The starting design is a nanobody (VHH) that sets all three CDR loops against the bacterial enzyme 2-amino-thiazoline-4-carboxylic acid hydrolase, across a group of helices and a neighbouring strand. None of these binders has been made or assayed, and all structures and binding effects are computed.

Target sequence: MDDELPILEIRRIEANIIKPIYEEMVIELGEEKARQILTTAINKDAVRQGMELAASTNLPNNLETFDSLMVRWSKGDALTKEPVHTSENRLEFNVTRCKYAETYAEMGLSHIGAILSCGRDGSLCEGYNPEVTLTRTQTIMSGATHCDFRFKIDK

Starting design: EVQLVESGGGLVQPGGSLRLSCAASGFTFDGFYMSWVRQAPGKGLEWIGRIRLLGGTKYNPSLESLVTISRDNSKNTLYLQMNSLRAEDTATYYCARDTFVGTGTVEGLDYWGQGTTVTVSS

In silico complex, binder last:
Amino acid sequence: MDDELPILEIRRIEANIIKPIYEEMVIELGEEKARQILTTAINKDAVRQGMELAASTNLPNNLETFDSLMVRWSKGDALTKEPVHTSENRLEFNVTRCKYAETYAEMGLSHIGAILSCGRDGSLCEGYNPEVTLTRTQTIMSGATHCDFRFKIDK
Amino acid sequence: EVQLVESGGGLVQPGGSLRLSCAASGFTFDGFYMSWVRQAPGKGLEWIGRIRLLGGTKYNPSLESLVTISRDNSKNTLYLQMNSLRAEDTATYYCARDTFVGTGTVEGLDYWGQGTTVTVSS
């Protein structure tokens, strides 16, 4: 874990090859179909990554453990987070700066940035623990001032 | 072409139960979130709930005790189970593909079925 690449670096590497693949899909299939295929692939991969995250630890797959595992997403100052509320059943924070959004803009990928990263978040937490739900009503990727992450376990 | 076709509506007595189905085609069903929405006569759209890739659900709090959403990915079918139906549950029920933009609203629903009508009446 400590010698793994920051998630931001992994997303940049992935985006470098996703970009030309997406562009060819648009040429062959049109943008609507290309976006559908990309969305499907990313959502399924995010579920798989969440399951791997849950399996990566002997700790209970609760919100406290989830928060500790998500530190990798913040490495390299990739996210500026402001806590809102933390308890056994709620993990709530705002993201006020998102280097994922900045990176995709630099690469000319803002138009699919939400699919590549923001769209993962609901599926990641589902793969980690199906009882965890995410509420998020706005994102920096979509032009808001912050992302309003509200993770919850109802049990 | 994306298609969502609801079925299973009809007349049901108060206190009864009904299961609606939504057959999906034209996209990879097991890769998308799905939602149910309803519209009572003369009213606006009311989001019922969402189901995720592995079956996790979130419901409109006002309806949570009345409904259960499920999916069968092998049949490309979304379901809405409704129990203890009341006259105010009379509505057209729509299935929709959900992009996970906005929560508790219809903002992220990019493809809709034609709807199926449920009438709860003696």

Numbering is sequential along each chain and follows no antibody scheme. CDR1 lies along a target helix, where binder Asp30 forms a salt bridge with target Lys44. In CDR2, the backbone of residues 53 to 56 hydrogen bonds to target Glu126, while binder Leu53 and Leu54 cover target Val47. CDR3 reaches the target strand at Leu134 and Thr135. This design begins as the current lead, on which each substitution is made and against which it is judged.

Leu54Phe, in CDR2, is predicted to weaken binding greatly. The leucine rests against target Val47, Met51 and Glu126. With phenylalanine the binder cannot be placed reliably, so we can only infer that a rigid ring fits this hydrophobic patch poorly.

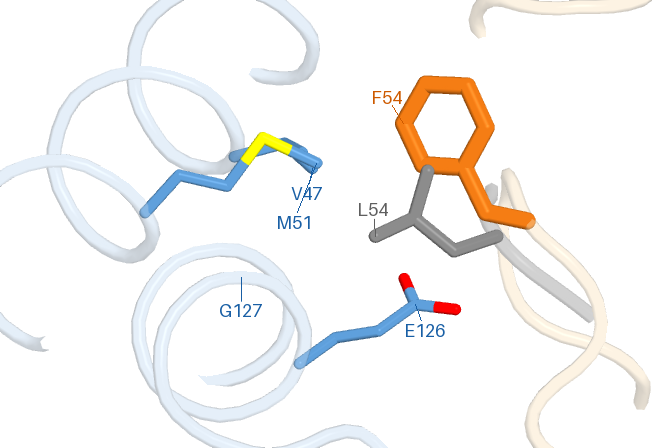
Leu54Phe is laid onto the earlier design's pose near target Val47, Met51 and Glu126, with the old side chain gray, the new one orange and target residues blue. Only one of the repeated predictions is pictured each time, with dashes for its possible hydrogen bonds; only those that persist from model to model count as bonds in the text.

Leu54Asp, at the same position, is predicted to be strongly deleterious. Again no dependable binding mode emerges. Aspartate would remove the nonpolar cover from target Val47 and Met51 and put a negative charge beside target Glu126, both probably costly.

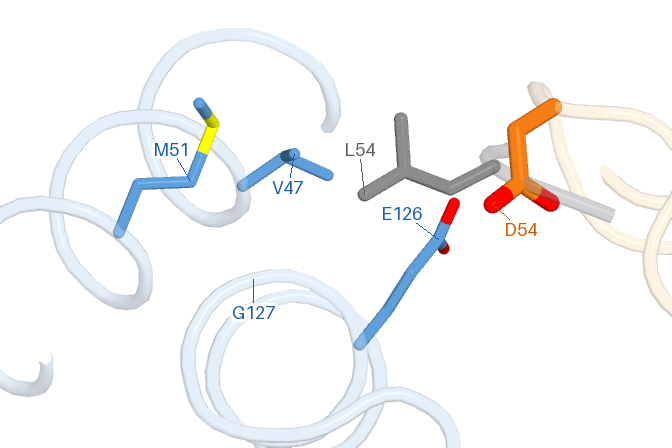
Leu54Asp is shown with target Val47, Met51 and Glu126.

Lys58Asn, further along CDR2, is predicted to strengthen binding greatly. Lysine hydrogen bonds to target Thr135, whereas asparagine bonds to the backbone of target Leu134. Binder Tyr33 also gains a bond to the backbone of target Gly119. The benefit need not come from these new bonds, since simply removing a long, charged side chain may suit this strand. The design becomes the current lead.

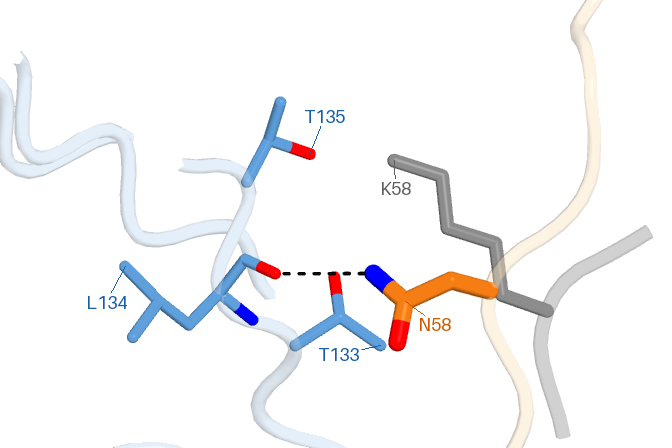
Lys58Asn is shown beside target Thr133, Leu134 and Thr135.

Gly56Ser, also in CDR2, is predicted to be neutral. Serine keeps the backbone bond to target Glu126 and adds packing and hydrogen bonds with that residue and target Pro130. Polar groups must give up water to form such bonds, which may cancel the gain. Glycine stays.

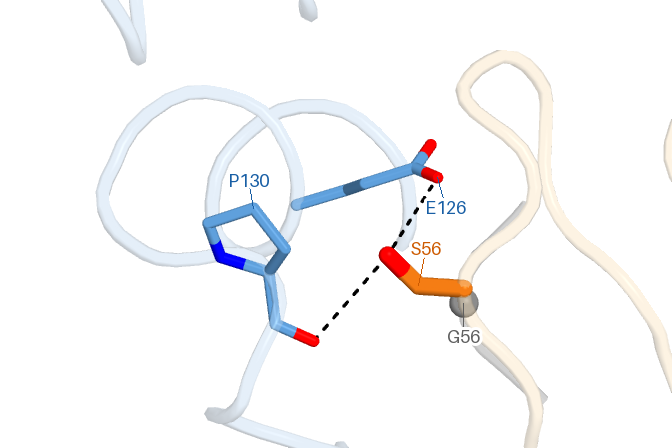
Gly56Ser appears with target Glu126 and Pro130.

The CDR2 substitution Leu53Arg is predicted to weaken binding sharply. Leucine nestles against target Asn43, Lys44 and Val47, but the arginine design has no trustworthy placement. Its extra length, and a positive charge near target Lys44, are plausible causes.

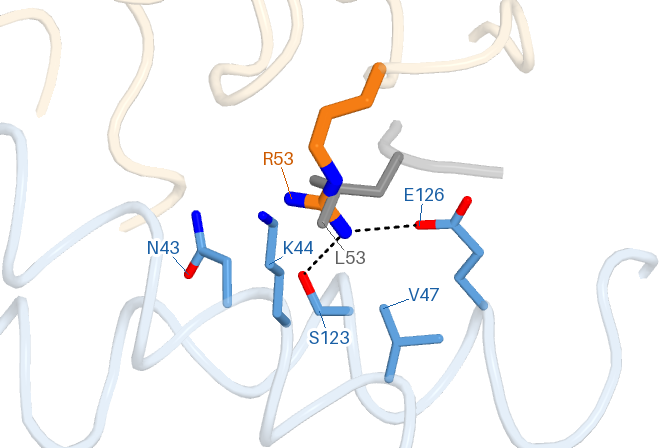
Leu53Arg is shown among target Asn43, Lys44, Val47 and Glu126.

In CDR1, Gly31Asp is predicted to be deleterious. Glycine's backbone bond to target Asn43 gives way to contact with target Thr40 and a salt bridge to target Lys44. However, binder Asp30 loses its own bridge to that lysine, and binder Thr28 leaves target Thr40. Although some contacts form elsewhere, the aspartate seems mainly to take its neighbours' partners.

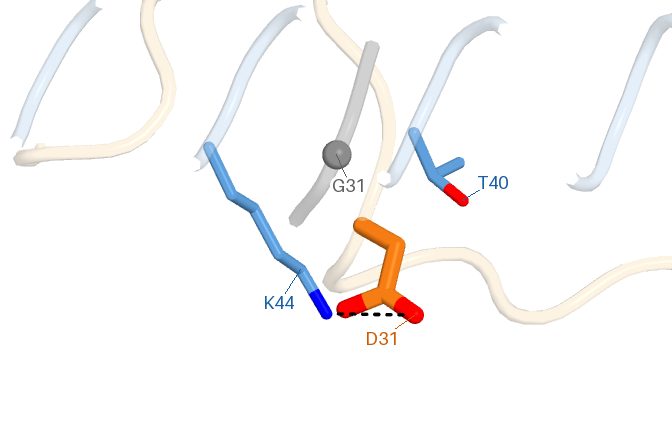
Gly31Asp is shown against target Thr40 and Lys44.

Back in CDR2, Leu53Phe is predicted to be highly deleterious. The modelled complex is too uncertain to show what replaces leucine's contacts with target Asn43, Lys44 and Val47. Since both an arginine and a nonpolar ring fare badly here, size and shape probably matter.

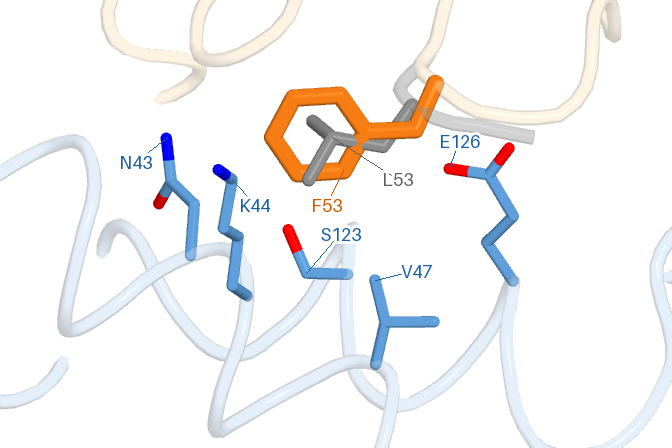
Leu53Phe appears with target Asn43, Lys44, Val47 and Glu126.

Phe100Gly, in CDR3, is predicted to be beneficial. Phenylalanine lies against target Gly122 and Leu134 and makes a backbone bond to target Arg136, while glycine only grazes the surface. Other contacts shift: binder Val101 now meets target Ala114 and binder Tyr33 leans on target Ser123, though binder Thr103 leaves target Thr135. A small, flexible residue may let the loop settle more comfortably. This design is now the current lead.

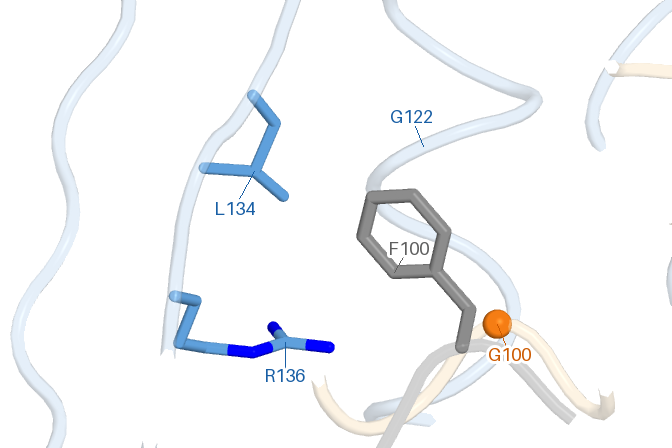
Phe100Gly is shown with target Gly122, Leu134 and Arg136.

Nearby in CDR3, Gly102Leu is predicted to strengthen binding. Glycine scarcely reaches target Arg136, but leucine lies against target Thr137 and Gln138, and binder Thr103 regains target Thr135. A side chain here probably helps by covering more of this target loop. The substitution joins the current lead.

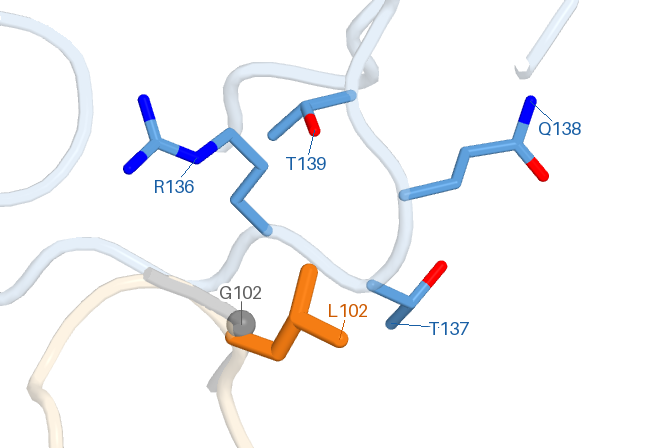
Gly102Leu is shown beside target Arg136, Thr137, Gln138 and Thr139.

Changing that residue again, Leu102Lys, is predicted to be neutral. Lysine keeps the contact with target Thr137 and trades target Gln138 for a hydrogen bond to target Ser142. Its aliphatic stem apparently stands in for leucine, which is retained.

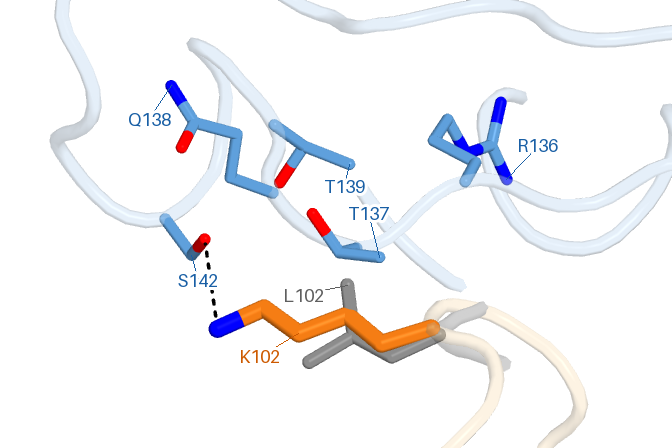
Leu102Lys appears with target Thr137, Gln138 and Ser142.

Gly26Ser, in CDR1, is predicted to leave binding about the same. Both residues merely brush target Lys33 and Gln36, so the hydroxyl probably has little to gain or disturb. The current lead is unchanged.

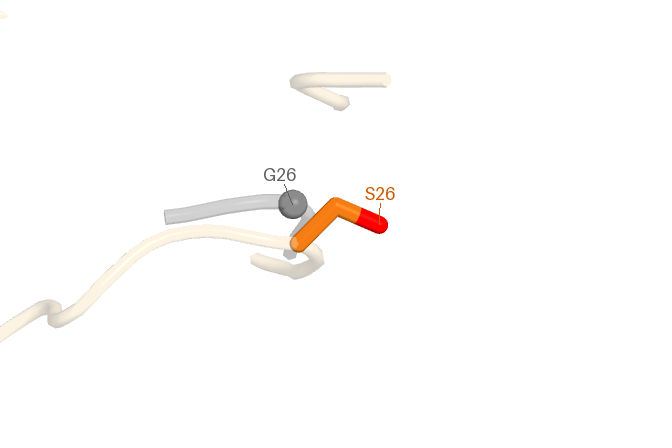
Gly26Ser is shown with no target residue close enough to draw.

For Leu54Ile, in CDR2, the predicted effect is neutral. Isoleucine loses target Met51 but keeps target Val47 and Glu126, including the backbone bond. Set beside phenylalanine and aspartate, this suggests a preference for a medium-sized aliphatic side chain. Leucine remains.

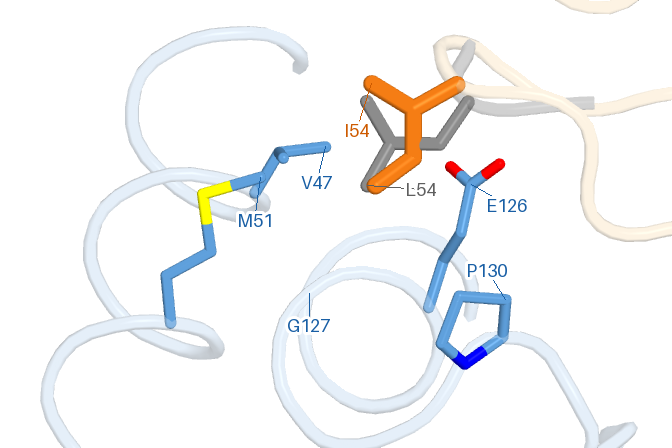
Leu54Ile is shown with target Val47, Met51 and Glu126.

At the next position, Gly55Arg is predicted to be neutral. Either residue bonds to target Glu126 through its backbone, and arginine adds no contact, presumably because it points into solvent. It is not carried forward.

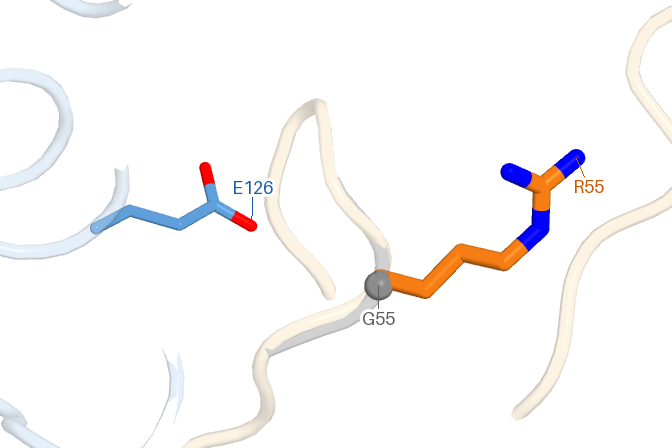
Gly55Arg is shown next to target Glu126.

Gly31Ile, in CDR1, is predicted to weaken binding severely. Isoleucine keeps the backbone bond to target Asn43 and presses against target Thr40, Asn43 and Lys44. As with aspartate, though, binder Thr28 loses target Thr40 and binder Asp30 loses its salt bridge. The repeated pattern suggests that a side chain here displaces the rest of CDR1.

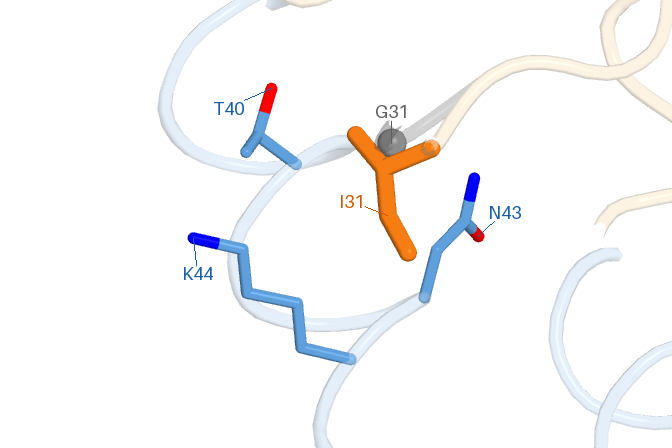
Gly31Ile appears against target Thr40, Asn43 and Lys44.

In CDR3, Thr103Gln is predicted to be deleterious. In the current lead, threonine touches target Thr135 and hydrogen bonds to the backbone of target Leu134 and Arg136. Glutamine rests on target Leu134 and keeps the backbone-to-backbone bond with target Arg136, but the side-chain bonds disappear. It is probably too long to replace the short hydroxyl.

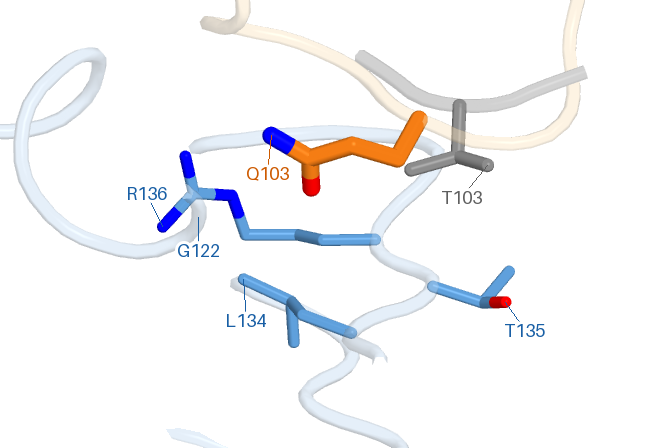
Thr103Gln is shown with target Leu134, Thr135 and Arg136.

Asn58Gly, in CDR2, is predicted to be neutral. Asparagine's contact with target Thr133 and its bond to target Leu134 vanish, and glycine makes no lasting contact. The earlier gain at this position therefore probably comes mostly from removing lysine. Asparagine is kept.

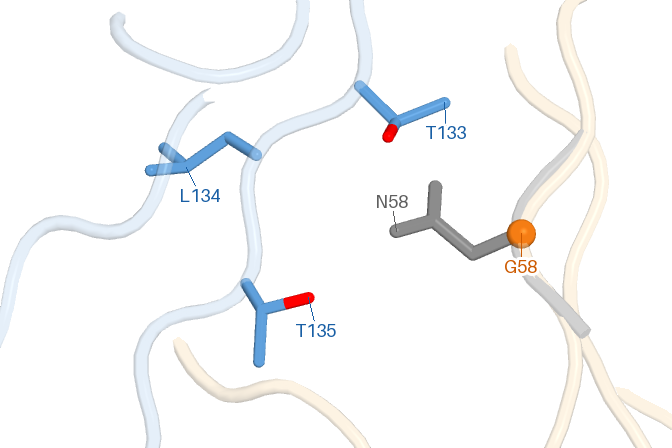
Asn58Gly is shown beside target Thr133, Leu134 and Thr135.

The best design of the series carries Lys58Asn/Phe100Gly/Gly102Leu. It is predicted to bind far better than the start, with a confidently modelled interface.

Final design: EVQLVESGGGLVQPGGSLRLSCAASGFTFDGFYMSWVRQAPGKGLEWIGRIRLLGGTNYNPSLESLVTISRDNSKNTLYLQMNSLRAEDTATYYCARDTGVLTGTVEGLDYWGQGTTVTVSS

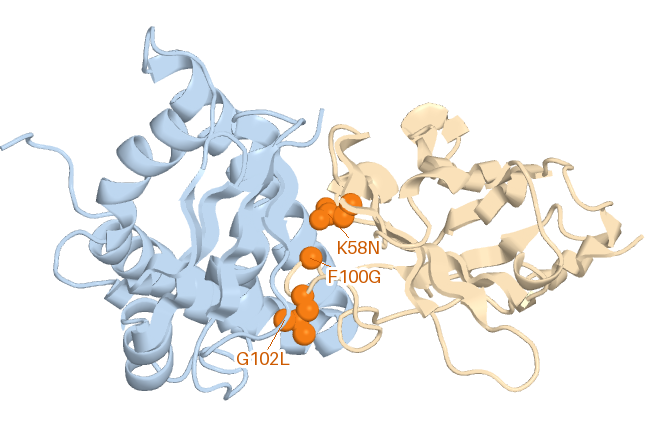
The whole final complex is shown with the target pale blue, the binder pale orange and the side chains that differ from the start as orange spheres.

Against this target, the predictions favor a CDR2 whose backbone surrounds target Glu126, with leucine at binder position 53 and leucine or isoleucine at 54 covering target Val47. They disfavor phenylalanine at either position, arginine at 53 and aspartate at 54. Binder Tyr33 and Arg52 add hydrogen bonds to the target backbone, although neither is varied here. In CDR1, glycine at 31 is favored over aspartate or isoleucine, preserving the bridge from binder Asp30 to target Lys44.

Along the target strand and the loop after it, the predictions favor asparagine or glycine over lysine at binder position 58, glycine over phenylalanine at 100, and leucine or lysine at 102 to reach target Thr137. At binder position 103 they prefer threonine, whose hydroxyl meets the target backbone, to the longer glutamine. Binder positions 26, 55 and 56 tolerate the substitutions tried, with no predicted gain.